Client: The target is a CENP-V/GFA domain-containing protein: MKKTHKGSCHCGRIRFEVDIDLEAGTSRCNCSYCSKLRYWGASVKPEDFRLMCEEAGIGDYQFGTMSGHHRFCTACGVTPYGHGYVEEIGGAFVSINVACLDGVDPAEFAALPIQYMDGLHNNWWNAPAETRHM

The starting binder is a nanobody: QVQLVESGGGVVQPGRSLRLSCAASGFTFGFSAMGWYRQAPGKQRELVASIFGADDQTNYADSVKGRFTISRDNSKNTMYLQMNSLKPEDTAVYYCAKIFLLISGFPEIYWGQGTQVTVSS

This is the structural model for those sequences.
């Protein structure tokens, strides 16, 4: 069931709300970027995401195709969300960092379904051989 | 391990209806981004409809708006395409697709094997 969750960076300068059902799935990828961040993502449409802080102090990192926006706190370095554009779903989407959600019970986090993706080998539809470190 | 199996294709007369089904496995079905594509002989594969998010937000190609409806049943891990008022121009192989939303690049798409739809007078 979709619920409103609050999320933040470590220092609290980036804050957001998101309407999401975490049981519908989350993901991790072993690509060169996500592996360094240990990014734990879940995607929503922009109307389900609300930035609850000023944009000053939010950094924006792009690489590769420059199509994705990885938003990080310039004070504490944490990446609470990103956004991209995919014409196939009608345009924009937001990815939130599940680890940045506040007030989620640890048992609930542990039970969330995770789709592991082998982006390192462009084998996105299969899990990599090893996932324990991701 | 992603698997997509289409069914429901066939031969129908113009103006009639068909309902396609896509049985999905190997991923968390929930609010994942999925779509239907089609490929007519001699043409490129094109998006017909997509569905994404908690409210099952849909997107349609202009050529099918008002005639086709995409939907899904999360309890059955099944996506549907209801195709009404079929025209000969809708003749194609129809593919179910899982659309991977990647913040690092272009989307990756995993395809089913396809089901033939033929609309002939």
């Amino acid at each position: 069931m979709k619920k409103t969750h609050k999320g933040s960076c470590h220092c609290g300068r980036i804050r957001f709300e998101v309407d999401i059902d975490l049981e519908a799935g989350t993901s991790r990828c072993n690509c060169s970027y996500c592996s360094k961040l240990r990014y734990w993502g879940a995607s929503v449409k922009p109307e389900d995401f609300r930035l609850m802080c000023e944009e000053a102090g939010i950094g924006d990192y792009q690489f590769g195709t420059m199509s994705g926006h990885h938003r990080f706190c310039t004070a504490c370095g944490v990446t609470p969300y990103g956004h991209g554009y995919v014409e196939e779903i009608g345009g924009a989407f937001v990815s939130i960092n599940v680890a940045c959600l506040d007030g989620v019970d640890p048992a609930e986090f542990a039970a969330l379904p995770i789709q592991y993706m082998d982006g390192l080998h462009n084998n996105w539809w299969n899990a990599p051989a090893e996932t324990r470190h991701m | 391990q992603v698997q997509l199996v289409e069914s429901g294709g066939g031969v129908v007369q113009p103006g009639r209806s068909l309902r396609l089904s896509c049985a999905a496995s190997g991923f968390t079905f929930g609010f994942s981004a999925m779509g239907w594509y089609r490929q007519a002989p001699g043409k490129q594969r094109e998006l017909v409809a997509s569905i994404f998010g908690a409210d099952d937000q849909t997107n349609y190609a202009d050529s099918v708006k008002g005639r086709f409806t995409i939907s899904r049943d999360n309890s059955k891990n099944t996506m549907y395409l209801q195709m009404n008022s079929l025209k000969p121009e809708d003749t194609a192989v129809y593919y179910c697709a899982k659309i991977f939303l990647l913040i690092s690049g272009f989307p990756e798409i995993y395809w089913g094997q396809g089901t033939q739809v033929t609309v002939s007078s």

Where do they meet?

Consultant: The binder's CDR3 lies against the target's hydrophobic Val86, Ile89, Phe93, Trp124 and Trp125. CDR2 meets charged target residues, including Lys2, Lys45 and Glu88, while CDR1 rests near target Ala24. Numbering is sequential along each chain. All structures and binding effects here are computed, not measured.

Client: What does glycine 30 to arginine do?

Consultant: Predicted affinity falls sharply. Binder Gly30 only grazes target Ala24, and the variant cannot be placed reliably, so contacts offer no explanation. The start remains the current lead.

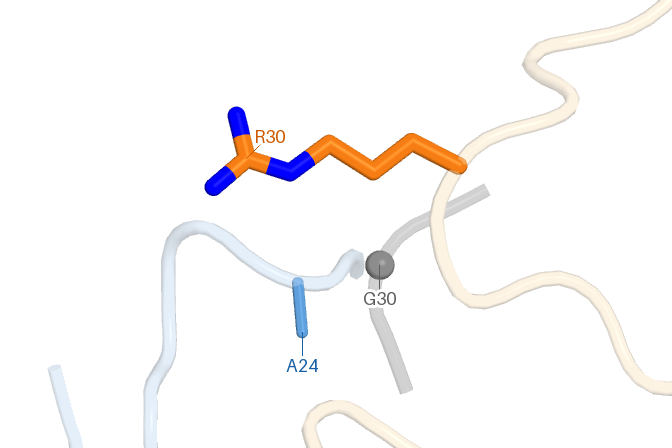
Glycine 30 to arginine near target Ala24, with the old residue gray, the new orange and the target blue. These views use one predicted model apiece and draw its polar contacts as dashes; the discussion ignores those that don't recur across predictions.

Client: And proline 107 to serine?

Consultant: It is predicted to bind better and becomes the current lead. Either residue touches target Val86, but binder Ser104 gains a backbone hydrogen bond with target Gly68, and binder Ile103 trades target Phe93 for Tyr33 and Cys34. Removing proline's ring may let CDR3 settle differently.

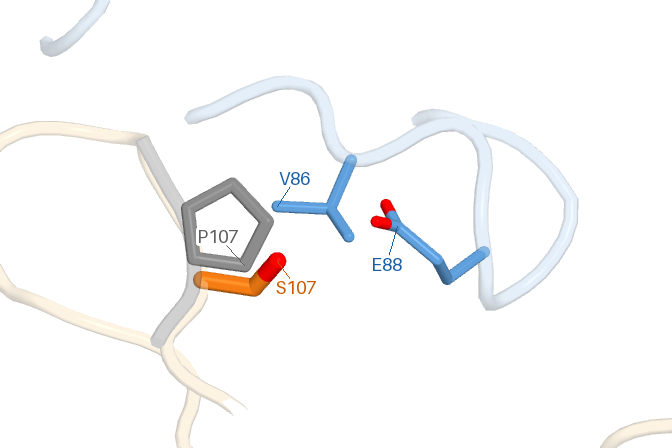
Proline 107 to serine, with target Val86 and Glu88.

Client: What about serine 107 to threonine?

Consultant: That is a poorer predicted binder, so serine stays. Threonine keeps the contact with target Val86 and adds a hydrogen bond to target Glu88. The contacts don't explain the loss, though branching may constrain the loop.

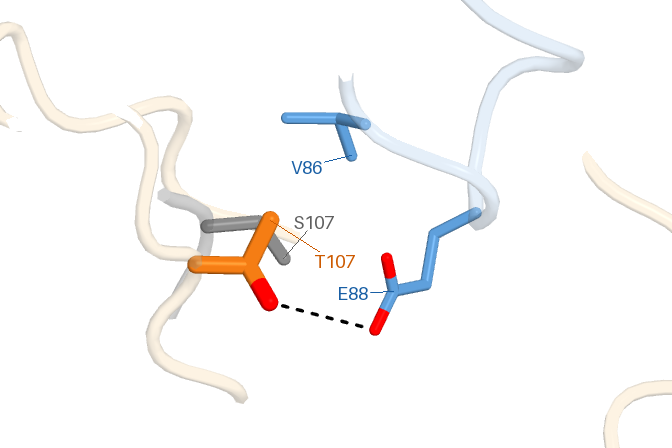
Serine 107 to threonine, with target Val86 and Glu88.

Client: How does glycine 30 to arginine fare on this lead?

Consultant: Predicted affinity is essentially unchanged, and the swap is dropped. Arginine now forms a salt bridge with target Asp21 and a hydrogen bond to the target's Glu23 backbone. Immobilizing a long, hydrated side chain may offset those gains.

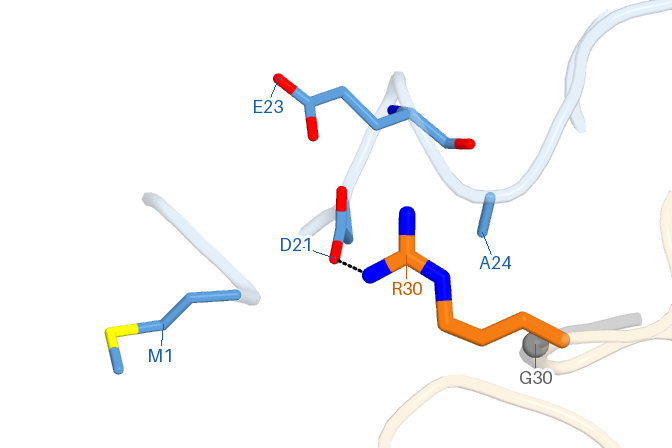
Glycine 30 to arginine, with target Asp21, Glu23 and Ala24.

Client: Serine 50 to histidine, with phenylalanine 106 to serine?

Consultant: The pair is predicted to be harmful and is set aside. Binder position 50 shifts its hydrogen bond from the target's Glu88 backbone to that of Ile89, while binder Leu47 and Asn59 lose packing there. Binder Ser106 only brushes target Thr65, where phenylalanine rests closely. Either swap could be responsible.

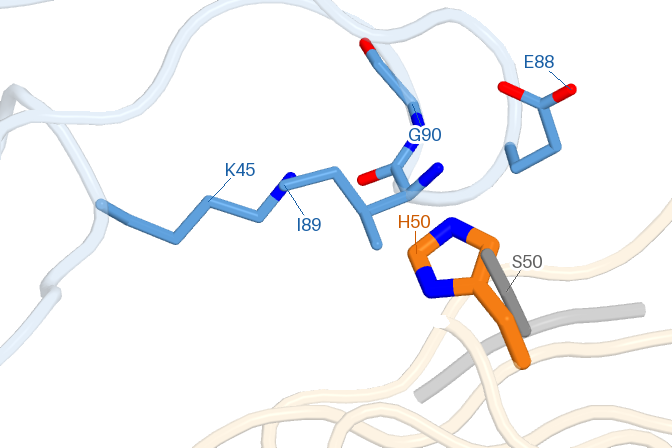
Serine 50 to histidine, with target Glu88, Ile89 and Gly90.

Client: Serine 50 to glutamate, with isoleucine 99 to methionine?

Consultant: This step is predicted to bind far worse, and neither swap is kept. No dependable pose emerges. Replacing the serine that bonds to target Glu88 with another acid might cause repulsion, but methionine's share is unknown.

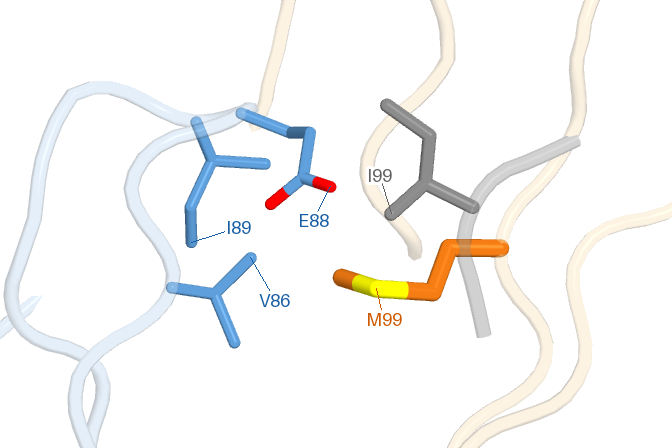
Isoleucine 99 to methionine, laid onto the earlier pose, with target Val86, Glu88 and Ile89.

Client: Aspartate 55 to glutamate?

Consultant: It is predicted to be harmless but no help, so aspartate stays. Both acids form a salt bridge with target Lys2. Glutamate avoids the close approach to target Asp48, without evident benefit.

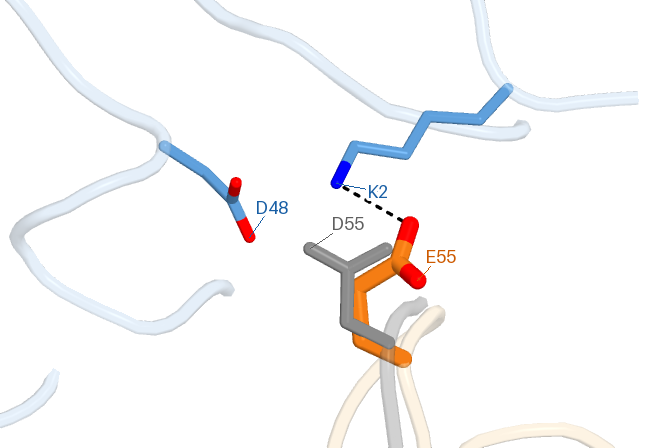
Aspartate 55 to glutamate, with target Lys2 and Asp48.

Client: Lysine 98 to histidine, with serine 104 to glycine?

Consultant: Predicted affinity holds about level, and the current lead stands. Either residue at binder position 98 scarcely reaches target Gln115. Glycine preserves the hydrogen bond with target Gly68, which needs only backbone atoms.

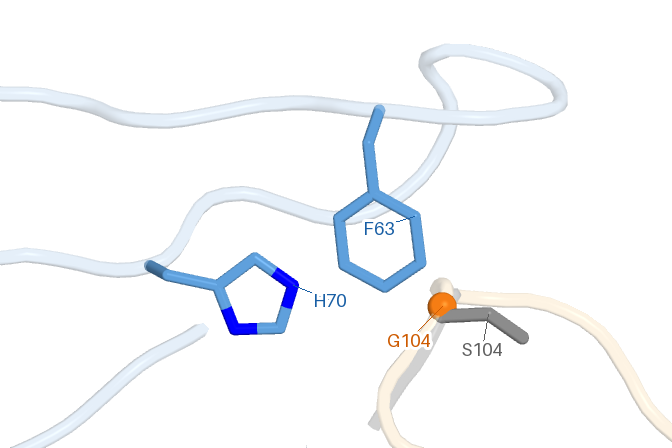
Serine 104 to glycine, with target Phe63 and His70.

Client: Phenylalanine 106 to threonine, with isoleucine 109 to threonine?

Consultant: Predicted affinity rises, and both swaps join the current lead. The threonines make only glancing contact, giving up the packing against target Thr65. However, binder Gly105 and Asn59 gain hydrogen bonds to the target backbone at Tyr85 and Glu88, respectively. Smaller, more polar side chains may let the loop seat better, though neither swap can be credited alone.

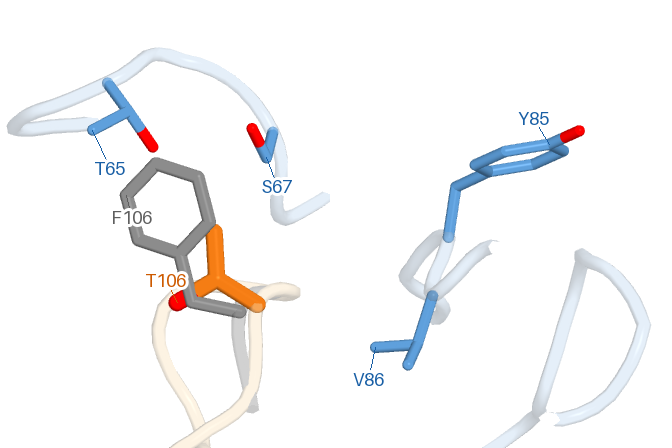
Phenylalanine 106 to threonine, with target Thr65, Ser67, Tyr85 and Val86.

Client: And glycine 30 to arginine in this setting?

Consultant: It is predicted to bind about as well, so glycine stays. Arginine pairs with target Asp21 and leans on target Ala24, but again the salt bridge brings no net advantage.

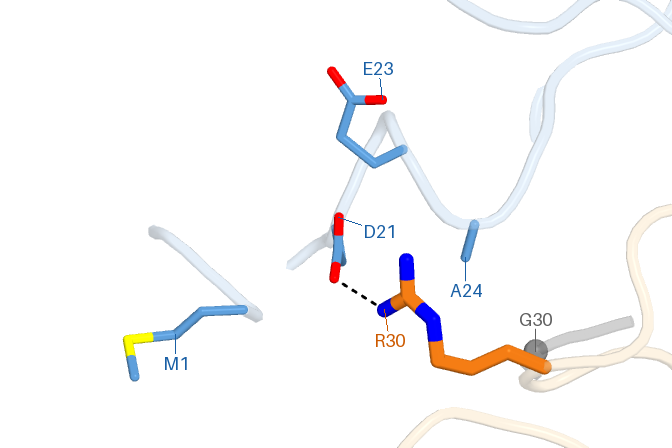
Glycine 30 to arginine, with target Asp21, Glu23 and Ala24.

Client: Leucine 102 to phenylalanine?

Consultant: Predicted affinity falls, and leucine is retained. The ring keeps target Trp124 and reaches Met117. Despite other new contacts, binder Ile103 loses target Cys34, and binder Gly105 loses its bond with target Tyr85. The extra bulk may displace the loop.

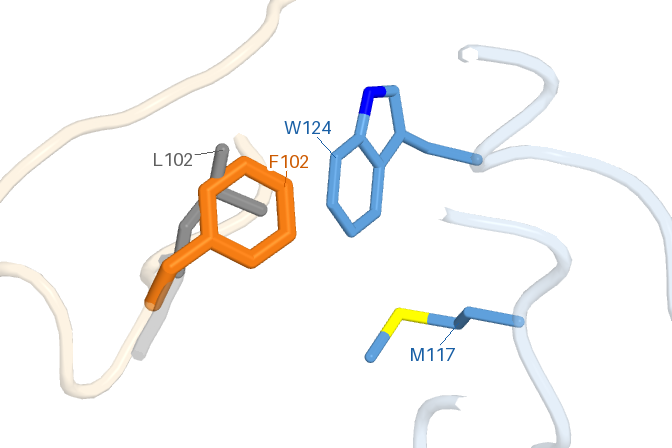
Leucine 102 to phenylalanine, with target Met117 and Trp124.

Client: Serine 104 to phenylalanine?

Consultant: The swap is predicted to be neutral and is not adopted. The ring lies against target Cys31, Phe63 and Trp124, and the bond with target Gly68 survives. Alongside the glycine variant, this suggests that the backbone matters more here than the side chain.

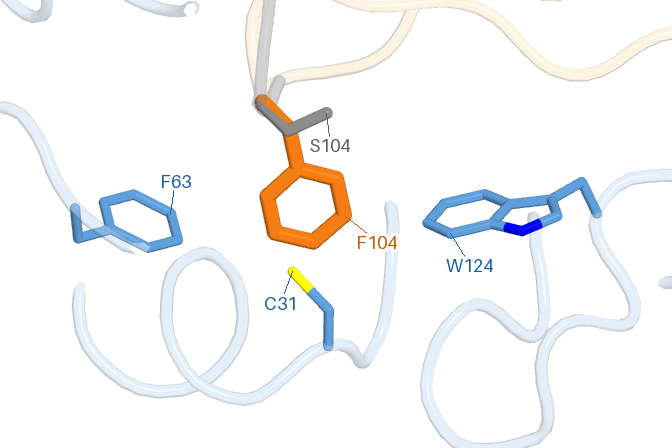
Serine 104 to phenylalanine, with target Cys31, Phe63 and Trp124.

Client: Glutamine 57 to tryptophan, with serine 107 to tyrosine?

Consultant: They make a poorer predicted binder, leaving the current lead in place. Tryptophan touches target Lys45 as glutamine does, and tyrosine adds a hydrogen bond to target Glu88. Yet binder Asn59 and Gly105 lose their bonds to the target backbone, perhaps because one or both rings crowd the fit.

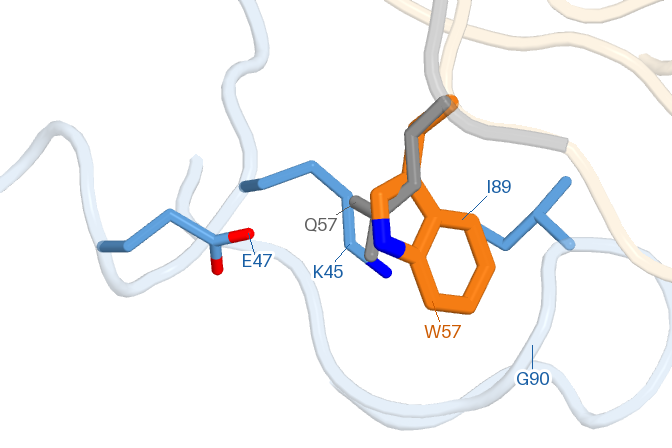
Glutamine 57 to tryptophan, with target Lys45, Glu47, Ile89 and Gly90.

Client: Leucine 101 to isoleucine?

Consultant: It is predicted to bind worse, so leucine stays. Isoleucine retains target Ile89 and Phe93 but loses Val86, and binder Asn59 loses its bond to target Glu88. Branching nearer the backbone seems to suit this hydrophobic patch less well.

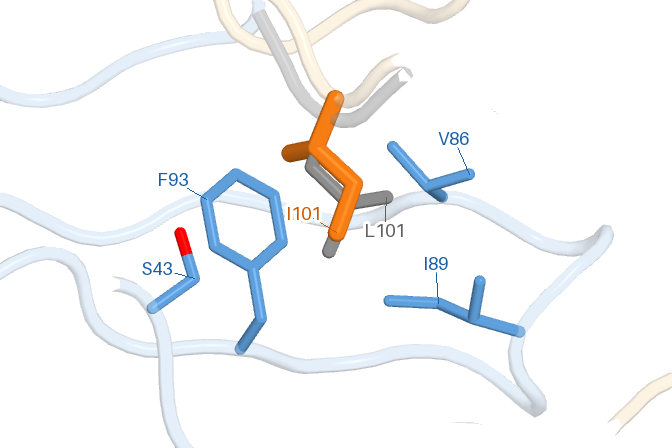
Leucine 101 to isoleucine, with target Val86, Ile89 and Phe93.

Client: Phenylalanine 31 to glycine, with glutamine 57 to aspartate?

Consultant: Together they are predicted to be helpful, and both are carried forward. Glycine gives up packing against target Asp21 and Ala24. Aspartate still touches target Lys45, whose charge may suit it, but also sits near the like-charged target Glu47. The contacts don't readily explain the gain or show which swap supplies it.

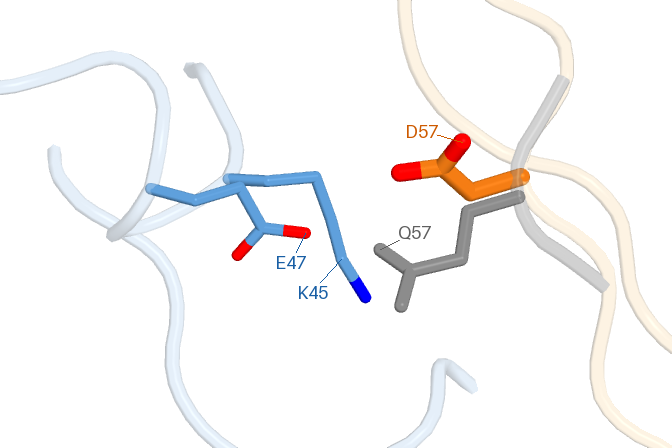
Glutamine 57 to aspartate, with target Lys45 and Glu47.

Client: Which design comes out best overall?

Consultant: That one, which is predicted to bind far better than the start. It carries Gly31, Asp57, Thr106, Ser107 and Thr109: QVQLVESGGGVVQPGRSLRLSCAASGFTFGGSAMGWYRQAPGKQRELVASIFGADDDTNYADSVKGRFTISRDNSKNTMYLQMNSLKPEDTAVYYCAKIFLLISGTSETYWGQGTQVTVSS

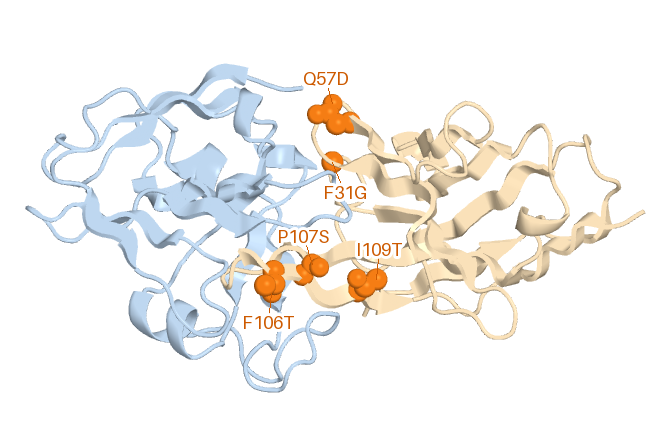
The final complex, with the target pale blue, the binder pale orange and side chains that differ from the start as orange spheres.

Client: So what does this target want from a binder?

Consultant: The predictions favor a hydrophobic stretch of CDR3 with specific shapes. Binder Leu101 fits target Val86, Ile89 and Phe93 better than isoleucine, and binder Leu102 is preferred to phenylalanine beside target Trp124. Binder Phe52, Phe100, Ile103 and Tyr110 also supply packing, though no step varies them.

Around that core, the predictions favor hydrogen bonds to the target backbone from binder Ser50, Asn59, Ser104 and Gly105. The binder does best with serine at 107, the threonine pair at 106 and 109, and Gly31 together with Asp57. Either acid serves at 55, and 104 accepts very different sizes.

They argue against extra bulk at binder positions 102 and 107, and tentatively at 50, which changes only in paired swaps. Arginine at 30 is neutral at best. Added contacts alone are a poor guide to predicted affinity, especially when existing backbone hydrogen bonds are lost.